# Mutations in a minibinder against an archaeal CopG family protein

The target is a ribbon-helix-helix protein of the CopG family, from Archaea.

Target sequence: MPRKGTNPRPVFSIEARNLDELNEWKSAAKELGKSQTKMGAMAIRQYLHGEVSDPEEVTALKQRIEELEEQLLETRSRVTTLDRANVAANEELVRVRARFYGASSKMVDTLLVQLFYSTLIREGSISRKELLSRIQDAFSIPNLVDELRHIEMIFANIGILNISKGVLTWKME

Starting minibinder: SEERRRELRRLREEAEELKRLIKERLRRLMRMDDDDDDDDKDELHREILALLNIYFNVQEEIEVVANQ

Folding the sequences together gives this model.
Amino acid sequence: MPRKGTNPRPVFSIEARNLDELNEWKSAAKELGKSQTKMGAMAIRQYLHGEVSDPEEVTALKQRIEELEEQLLETRSRVTTLDRANVAANEELVRVRARFYGASSKMVDTLLVQLFYSTLIREGSISRKELLSRIQDAFSIPNLVDELRHIEMIFANIGILNISKGVLTWKME
Amino acid sequence: SEERRRELRRLREEAEELKRLIKERLRRLMRMDDDDDDDDKDELHREILALLNIYFNVQEEIEVVANQ
């Protein structure tokens, strides 16, 4: 066994692709306060021990995050725009329907919806006969029985009204 | 027709969303007590009534489109 000329230092070397990359490595090492060799050894140890992600992978992930954040903002903007457009379209539809189907018919529906809602919220339940009587005492509405039945069916279809033996009962689940 | 079917699907989806919105607001209203501001309660009532009126209009539109 040779005594002195055979104690090789454990080194390896890496070559930068070009002078610009070498200068980039020198600048990075200077900012860390380390030699290029120490910076390289530290990076290799961190990679081998799973303590740091591949820098190219980190850069790609950052780019994907920025892209997703931009897409999120665009999507949120579109949702806001569509929501406002939906509200505006529904308001316009109400106005158009009132103009073409006759204001008196639509006014009766609106009135009956309001009366039905207010009565049920306030009283919890009421017989159909009593509700009809109150409305007839206050208003002269053509085909009131048929209009009231239509409103009953729609409230029941929503699932907020129970109808049993001529009694209308407010139902909350 | 395919166009009519697509319109009915859209209207029915709107109706289901409106039902959900109405029921959500009704649940909030039922959780409110005497300590809550009367103006906040009145606003919630107005929102529910507006949604109910829109729901009636959507159901009427469904009938019109379905019977074309």

Every structure and effect described here comes from computer prediction, and nothing has been measured in a laboratory.

## Both helices and the surface around target Y117

Round 1 tests L52->K + I54->L in binder helix 2, and the variant scores level with the starting design, which remains the baseline. L52 lies against target V113, Y117 and F155, whereas lysine keeps V113 and exchanges the aromatic partners for I154. Position 54 loses its contact with target N90. The binder shifts and helix 1 picks up contacts, which may offset these losses.

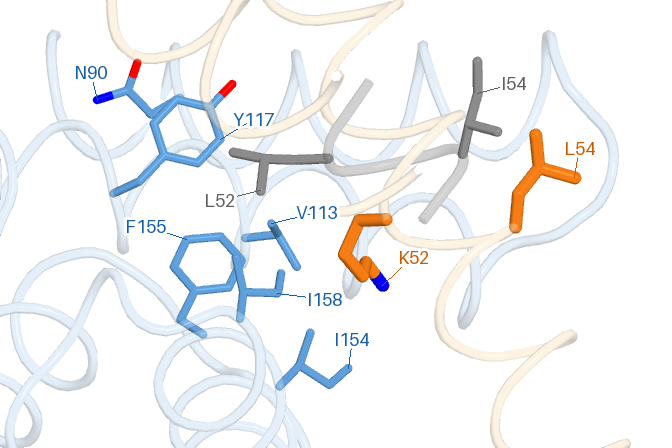
L52->K + I54->L near target N90, V113, Y117, I154 and F155, with old side chains in gray, new ones in orange and target residues in blue. Dashes in these pictures mark polar contacts in a single prediction; the text follows the consensus of the predictions, so the two can differ.

In round 2, E14->N + E61->F scores far below the baseline and is dropped. Neither glutamate, in helix 1 and helix 2 respectively, has a stable target partner, yet the variant cannot be placed reliably on the target. The contacts do not explain the result.

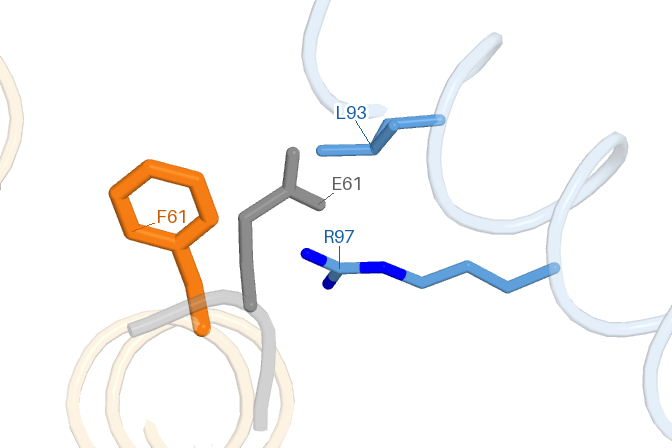
E61->F, shown with target L93 and R97.

Round 3 combines K23->V + I48->M, giving a much poorer predicted binder that is set aside. In helix 1, K23 rests against target I158, while the shorter valine only grazes I158, I160 and M172. In helix 2, methionine preserves the contact of I48 with target Y117. The binder moves, and its L49 loses target Q114 and Y117. Valine's short reach and weak helix preference could matter, but the two mutations are not separated.

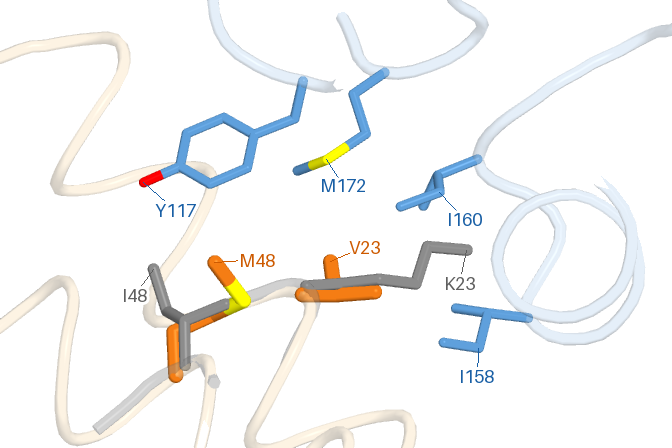
K23->V + I48->M beside target Y117, I158, I160 and M172.

## Helix 1 near target M172, and outlying positions

Round 4 introduces R27->I, which is predicted to improve binding and becomes the baseline. The arginine in helix 1 only brushes target M172, whereas isoleucine sits firmly against it. A compact nonpolar side chain probably suits methionine better than a flexible, charged one. The binder also settles differently: its K23, L29 and M30 gain target I160, Y117 and I121, respectively, although some other contacts are lost.

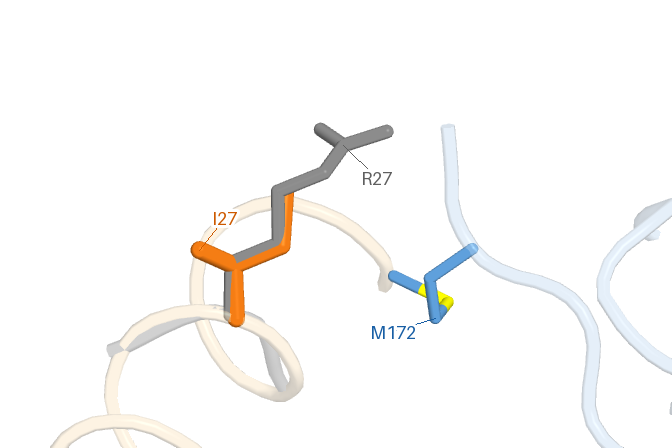
R27->I next to target M172.

Round 5, M30->L + L52->M, is predicted to impair binding severely and is not kept. In the baseline, M30 of helix 1 lies against target I121, W170 and M172, and L52 of helix 2 meets M107 and F155. The variant has no dependable placement. Both replacements are hydrophobic, so side-chain shape may matter at one or both sites.

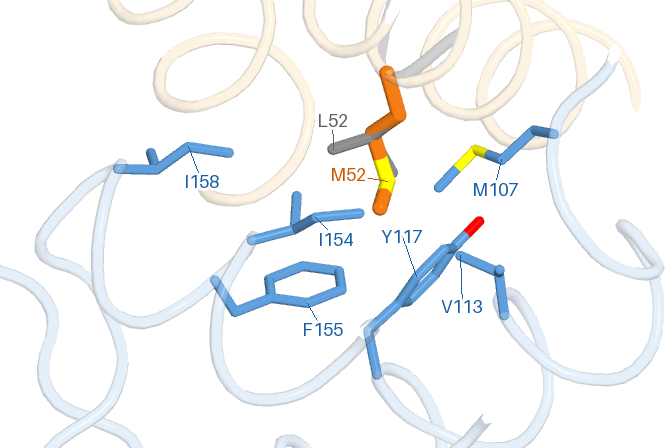
L52->M among target M107, V113, Y117, I154, F155 and I158.

In round 6, E13->R scores about the same as the baseline, which stays in place. Neither side chain at this helix 1 position holds a target contact, consistent with its tolerance of a charge reversal. The binder shifts and its Y55 regains target I154, without an evident benefit.

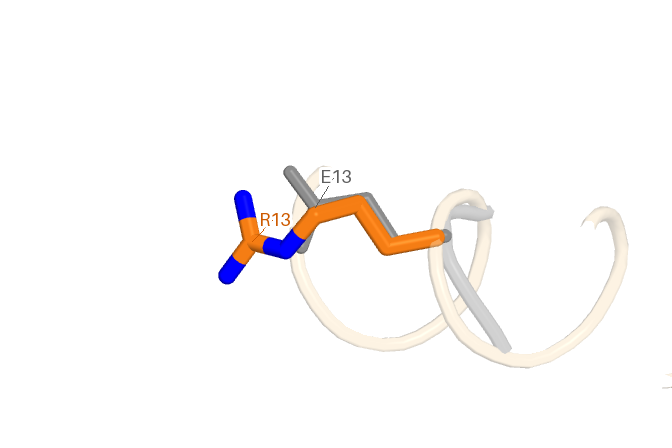
E13->R, with no target residue near enough to be drawn.

Round 7 tests K23->D, which scores far below the baseline and is discarded. Binder K23 now hydrogen-bonds to the backbone of target I158 and lies along I158, I160 and M172. With aspartate, the model finds no convincing arrangement of the complex. Lysine offers a long nonpolar stem and a hydrogen-bond donor at its tip, and aspartate has neither. A need for that reach would also fit the valine result in round 3.

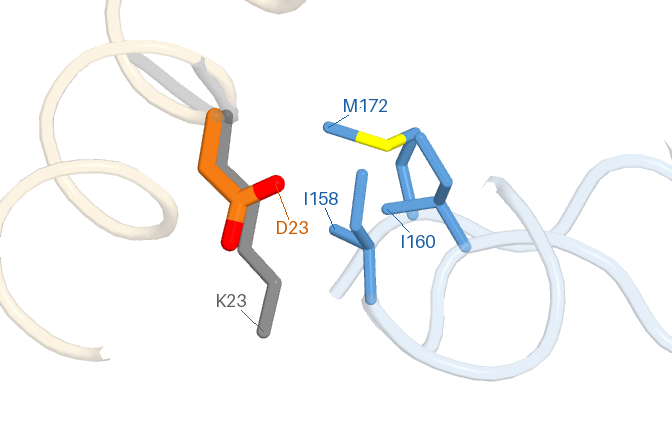
K23->D alongside target I158, I160 and M172.

Round 8 makes N57->G in helix 2, and the variant is a poorer predicted binder, so asparagine stays. N57 makes only a glancing contact with target Y101, and glycine has no lasting partner. Binder N53, I54 and Y55 actually gain contacts, so the interface offers little explanation. Glycine's flexibility may instead destabilize the helix.

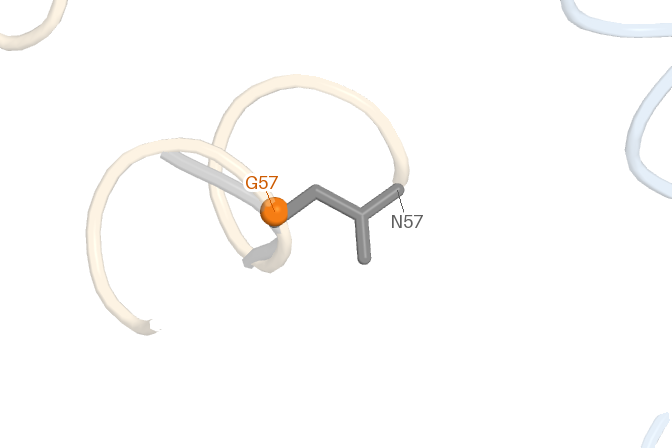
N57->G, with no target residue within drawing range.

## The aromatic patch and the target helix from H150 to I158

In round 9, L29->G + F56->L is predicted to impair binding sharply, leaving the baseline unchanged. L29 in helix 1 leans on target Y117, and F56 in helix 2 covers H150 and I154. No reliable complex emerges for the variant. Glycine removes a nonpolar side chain and may loosen the helix, while leucine gives up an aromatic ring. Either could contribute.

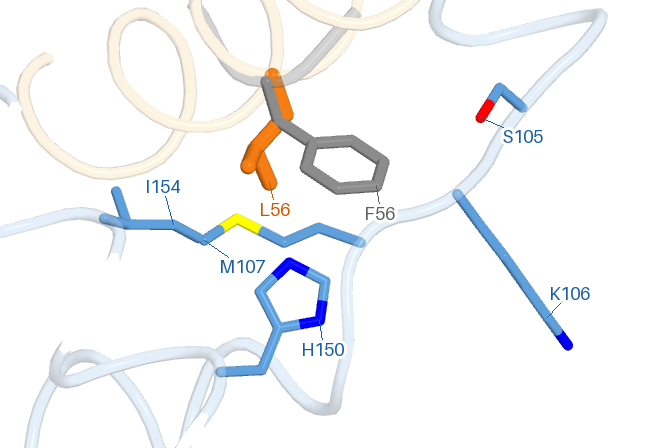
F56->L near target K106, M107, H150 and I154.

Round 10 introduces L26->F, which scores above the baseline and replaces it. Leucine at this helix 1 position reaches target Y117 and W170. Phenylalanine retains both and extends to I121, F155 and I160. The larger ring appears to fill a hydrophobic, partly aromatic patch that leucine covers incompletely. Binder M30 also gains target E173, and binder Y55 gains I154.

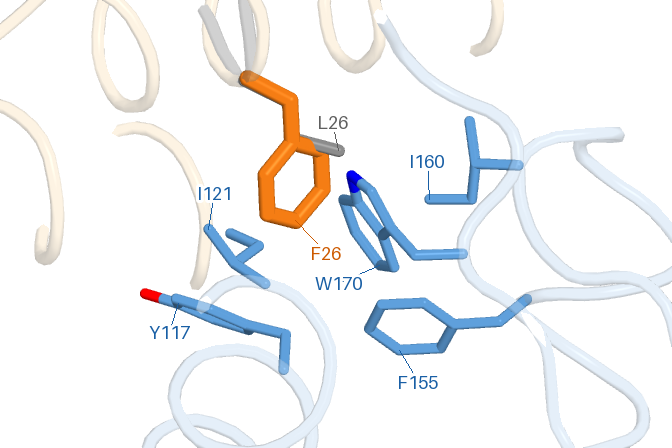
L26->F among target Y117, I121, F155, I160 and W170.

In round 11, R25->H leaves predicted binding essentially unchanged and is not carried forward. Although it adjoins F26 in helix 1, position 25 has no persistent target contact with either side chain. Binder M30 loses target E173, apparently at little cost.

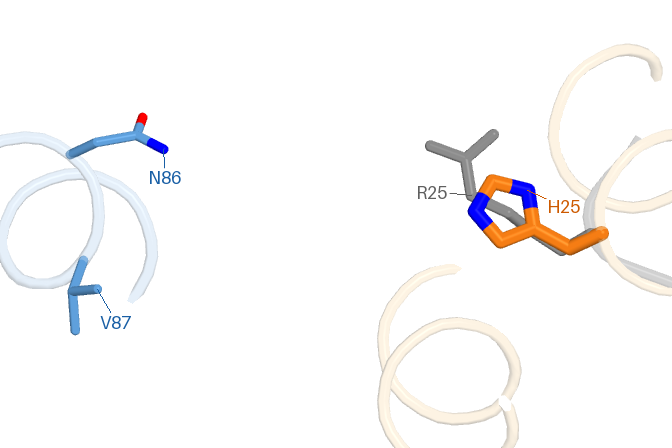
R25->H, shown with target N86 and V87.

Round 12 pairs Y55->F + F56->D in helix 2, producing a better predicted binder and a new baseline. Position 55 keeps target I158 and moves from I154 to N157. At position 56, aspartate gives up target K106 and M107, stays against H150 and I154, and adds a hydrogen bond to H150. Binder F26 also reaches target M172.

A carboxylate is a natural partner for histidine, and phenylalanine spares position 55 a hydroxyl beside nonpolar I158, but neither mutation can be credited alone. Position 56 evidently can do without a ring here, which casts suspicion on L29->G in round 9.

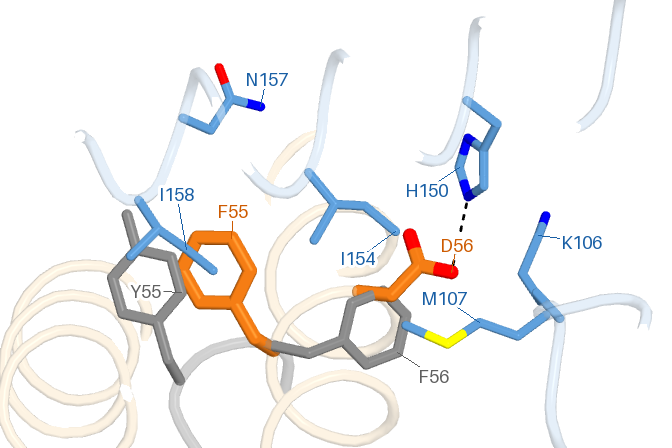
Y55->F + F56->D beside target K106, M107, H150, I154, N157 and I158.

Round 13 tests K19->R, which scores on a par with the baseline, so lysine is retained. Both helix 1 side chains hydrogen-bond to the backbone of target N157 and rest against I158. Each has a long stem and a positively charged donor, which probably makes them interchangeable here.

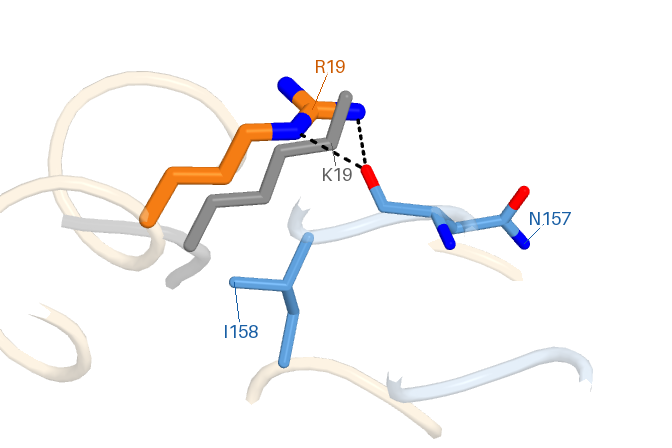
K19->R next to target N157 and I158.

## Helix 2 and its neighbors along the target helices

In round 14, L49->F makes no appreciable difference to predicted binding and is not adopted. L49 in helix 2 contacts target T110, V113 and Q114, and phenylalanine trades Q114 for M107. The binder shifts, separating its L52 from target Y117 and loosening its D56 against H150. The ring seems to redistribute contacts without improving the overall fit.

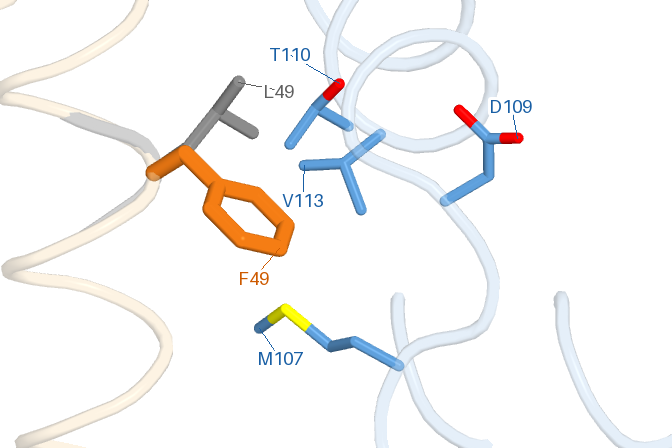
L49->F near target M107, D109, T110 and V113.

Round 15 combines F26->W + H45->Y, which scores far below the baseline and is rejected. F26 in helix 1 already spans the target patch from Y117 to M172. H45 in helix 2 lies against target Q114 and Y117 and hydrogen-bonds to the latter. The variant's position on the target is uncertain. Tryptophan may overfill the patch, or tyrosine may disrupt the hydrogen bond, and this round cannot distinguish the two.

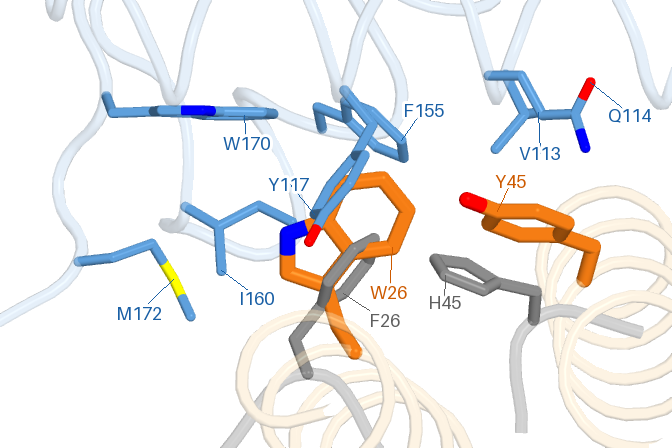
F26->W + H45->Y among target Q114, Y117, F155, I160, W170 and M172.

In round 16, E47->D scores much like the baseline, which is kept. The mutation shortens an acidic side chain in helix 2 while preserving its charge, and neither version engages the target consistently.

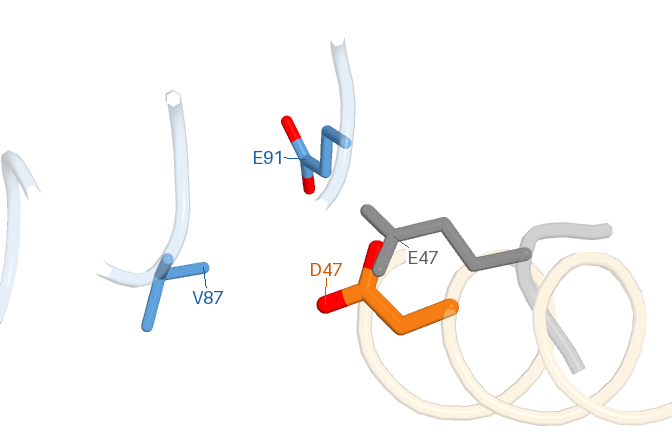
E47->D, shown with target V87 and E91.

Round 17, E17->Y + I54->W, is neutral for predicted binding and is not retained. In helix 1, both glutamate and tyrosine merely skim target N90. In helix 2, tryptophan keeps the contact of I54 with target R97 and adds Y101. Such stacking is chemically reasonable, but the added bulk brings no net gain in this pair.

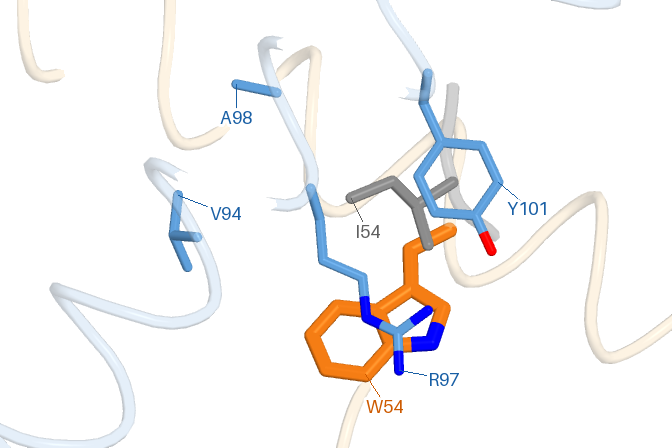
I54->W beside target V94, R97, A98 and Y101.

Round 18 tests L52->I + E61->Y in helix 2, and the variant scores level with the baseline, which stands. Isoleucine keeps target F155 but loses Y117, while tyrosine turns a marginal contact with target Y101 into a firm one. The effects may cancel, or both may be small. An aromatic residue is tolerated at position 61 here, so aromatic bulk alone is an unlikely explanation for round 2.

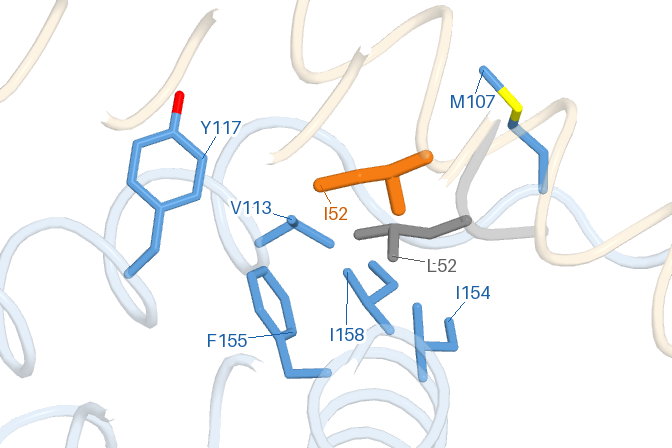
L52->I among target M107, V113, Y117, I154, F155 and I158.

## What the target wants from a binder

The best design is the baseline from round 12, carrying L26->F + R27->I + Y55->F + F56->D. It scores far above the starting design, and its interface is predicted with confidence.

Final minibinder: SEERRRELRRLREEAEELKRLIKERFIRLMRMDDDDDDDDKDELHREILALLNIFDNVQEEIEVVANQ

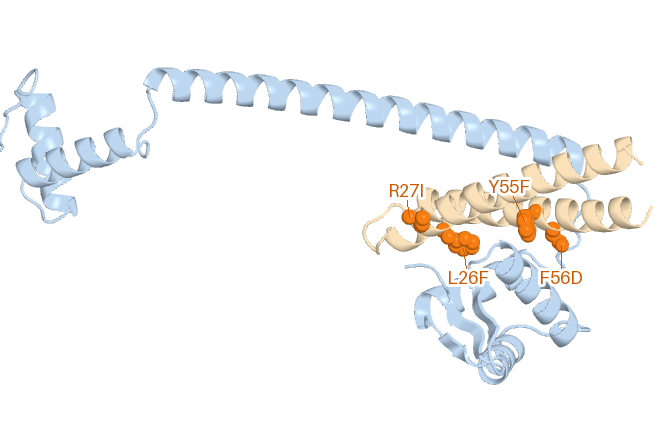
The whole final complex, with the target in pale blue, the binder in pale orange and side chains that differ from the start as orange spheres.

The predictions favor close nonpolar coverage of target Y117, I121, F155, I160, W170 and M172. Binder F26 occupies this patch and I27 sits against M172, and each improves predicted binding as a single mutation. Binder L29, M30, I48 and L52 surround them, with H45 hydrogen-bonding to target Y117.

Around target N157 and I158, the predictions favor long side chains with hydrogen-bond donors: lysine or arginine at binder position 19, and lysine at 23. Binder F55 and D56 are favored as a pair, placing a ring against target I158 and a hydrogen-bond acceptor at H150. The modelled interface also has salt bridges from binder E14 to target R97 and from binder E60 to target K106, though neither is tested in isolation.

The clearest mutations to avoid are aspartate at binder position 23 and, less severely, glycine at 57. The pairs that alter binder positions 14 and 61, 23 and 48, 30 and 52, 29 and 56, or 26 and 45 are strongly disfavored in the forms tested, although responsibility within each remains unresolved. Larger rings at 49, 54 and 61, and the substitutions at the noncontacting positions 13, 25 and 47, offer no predicted advantage.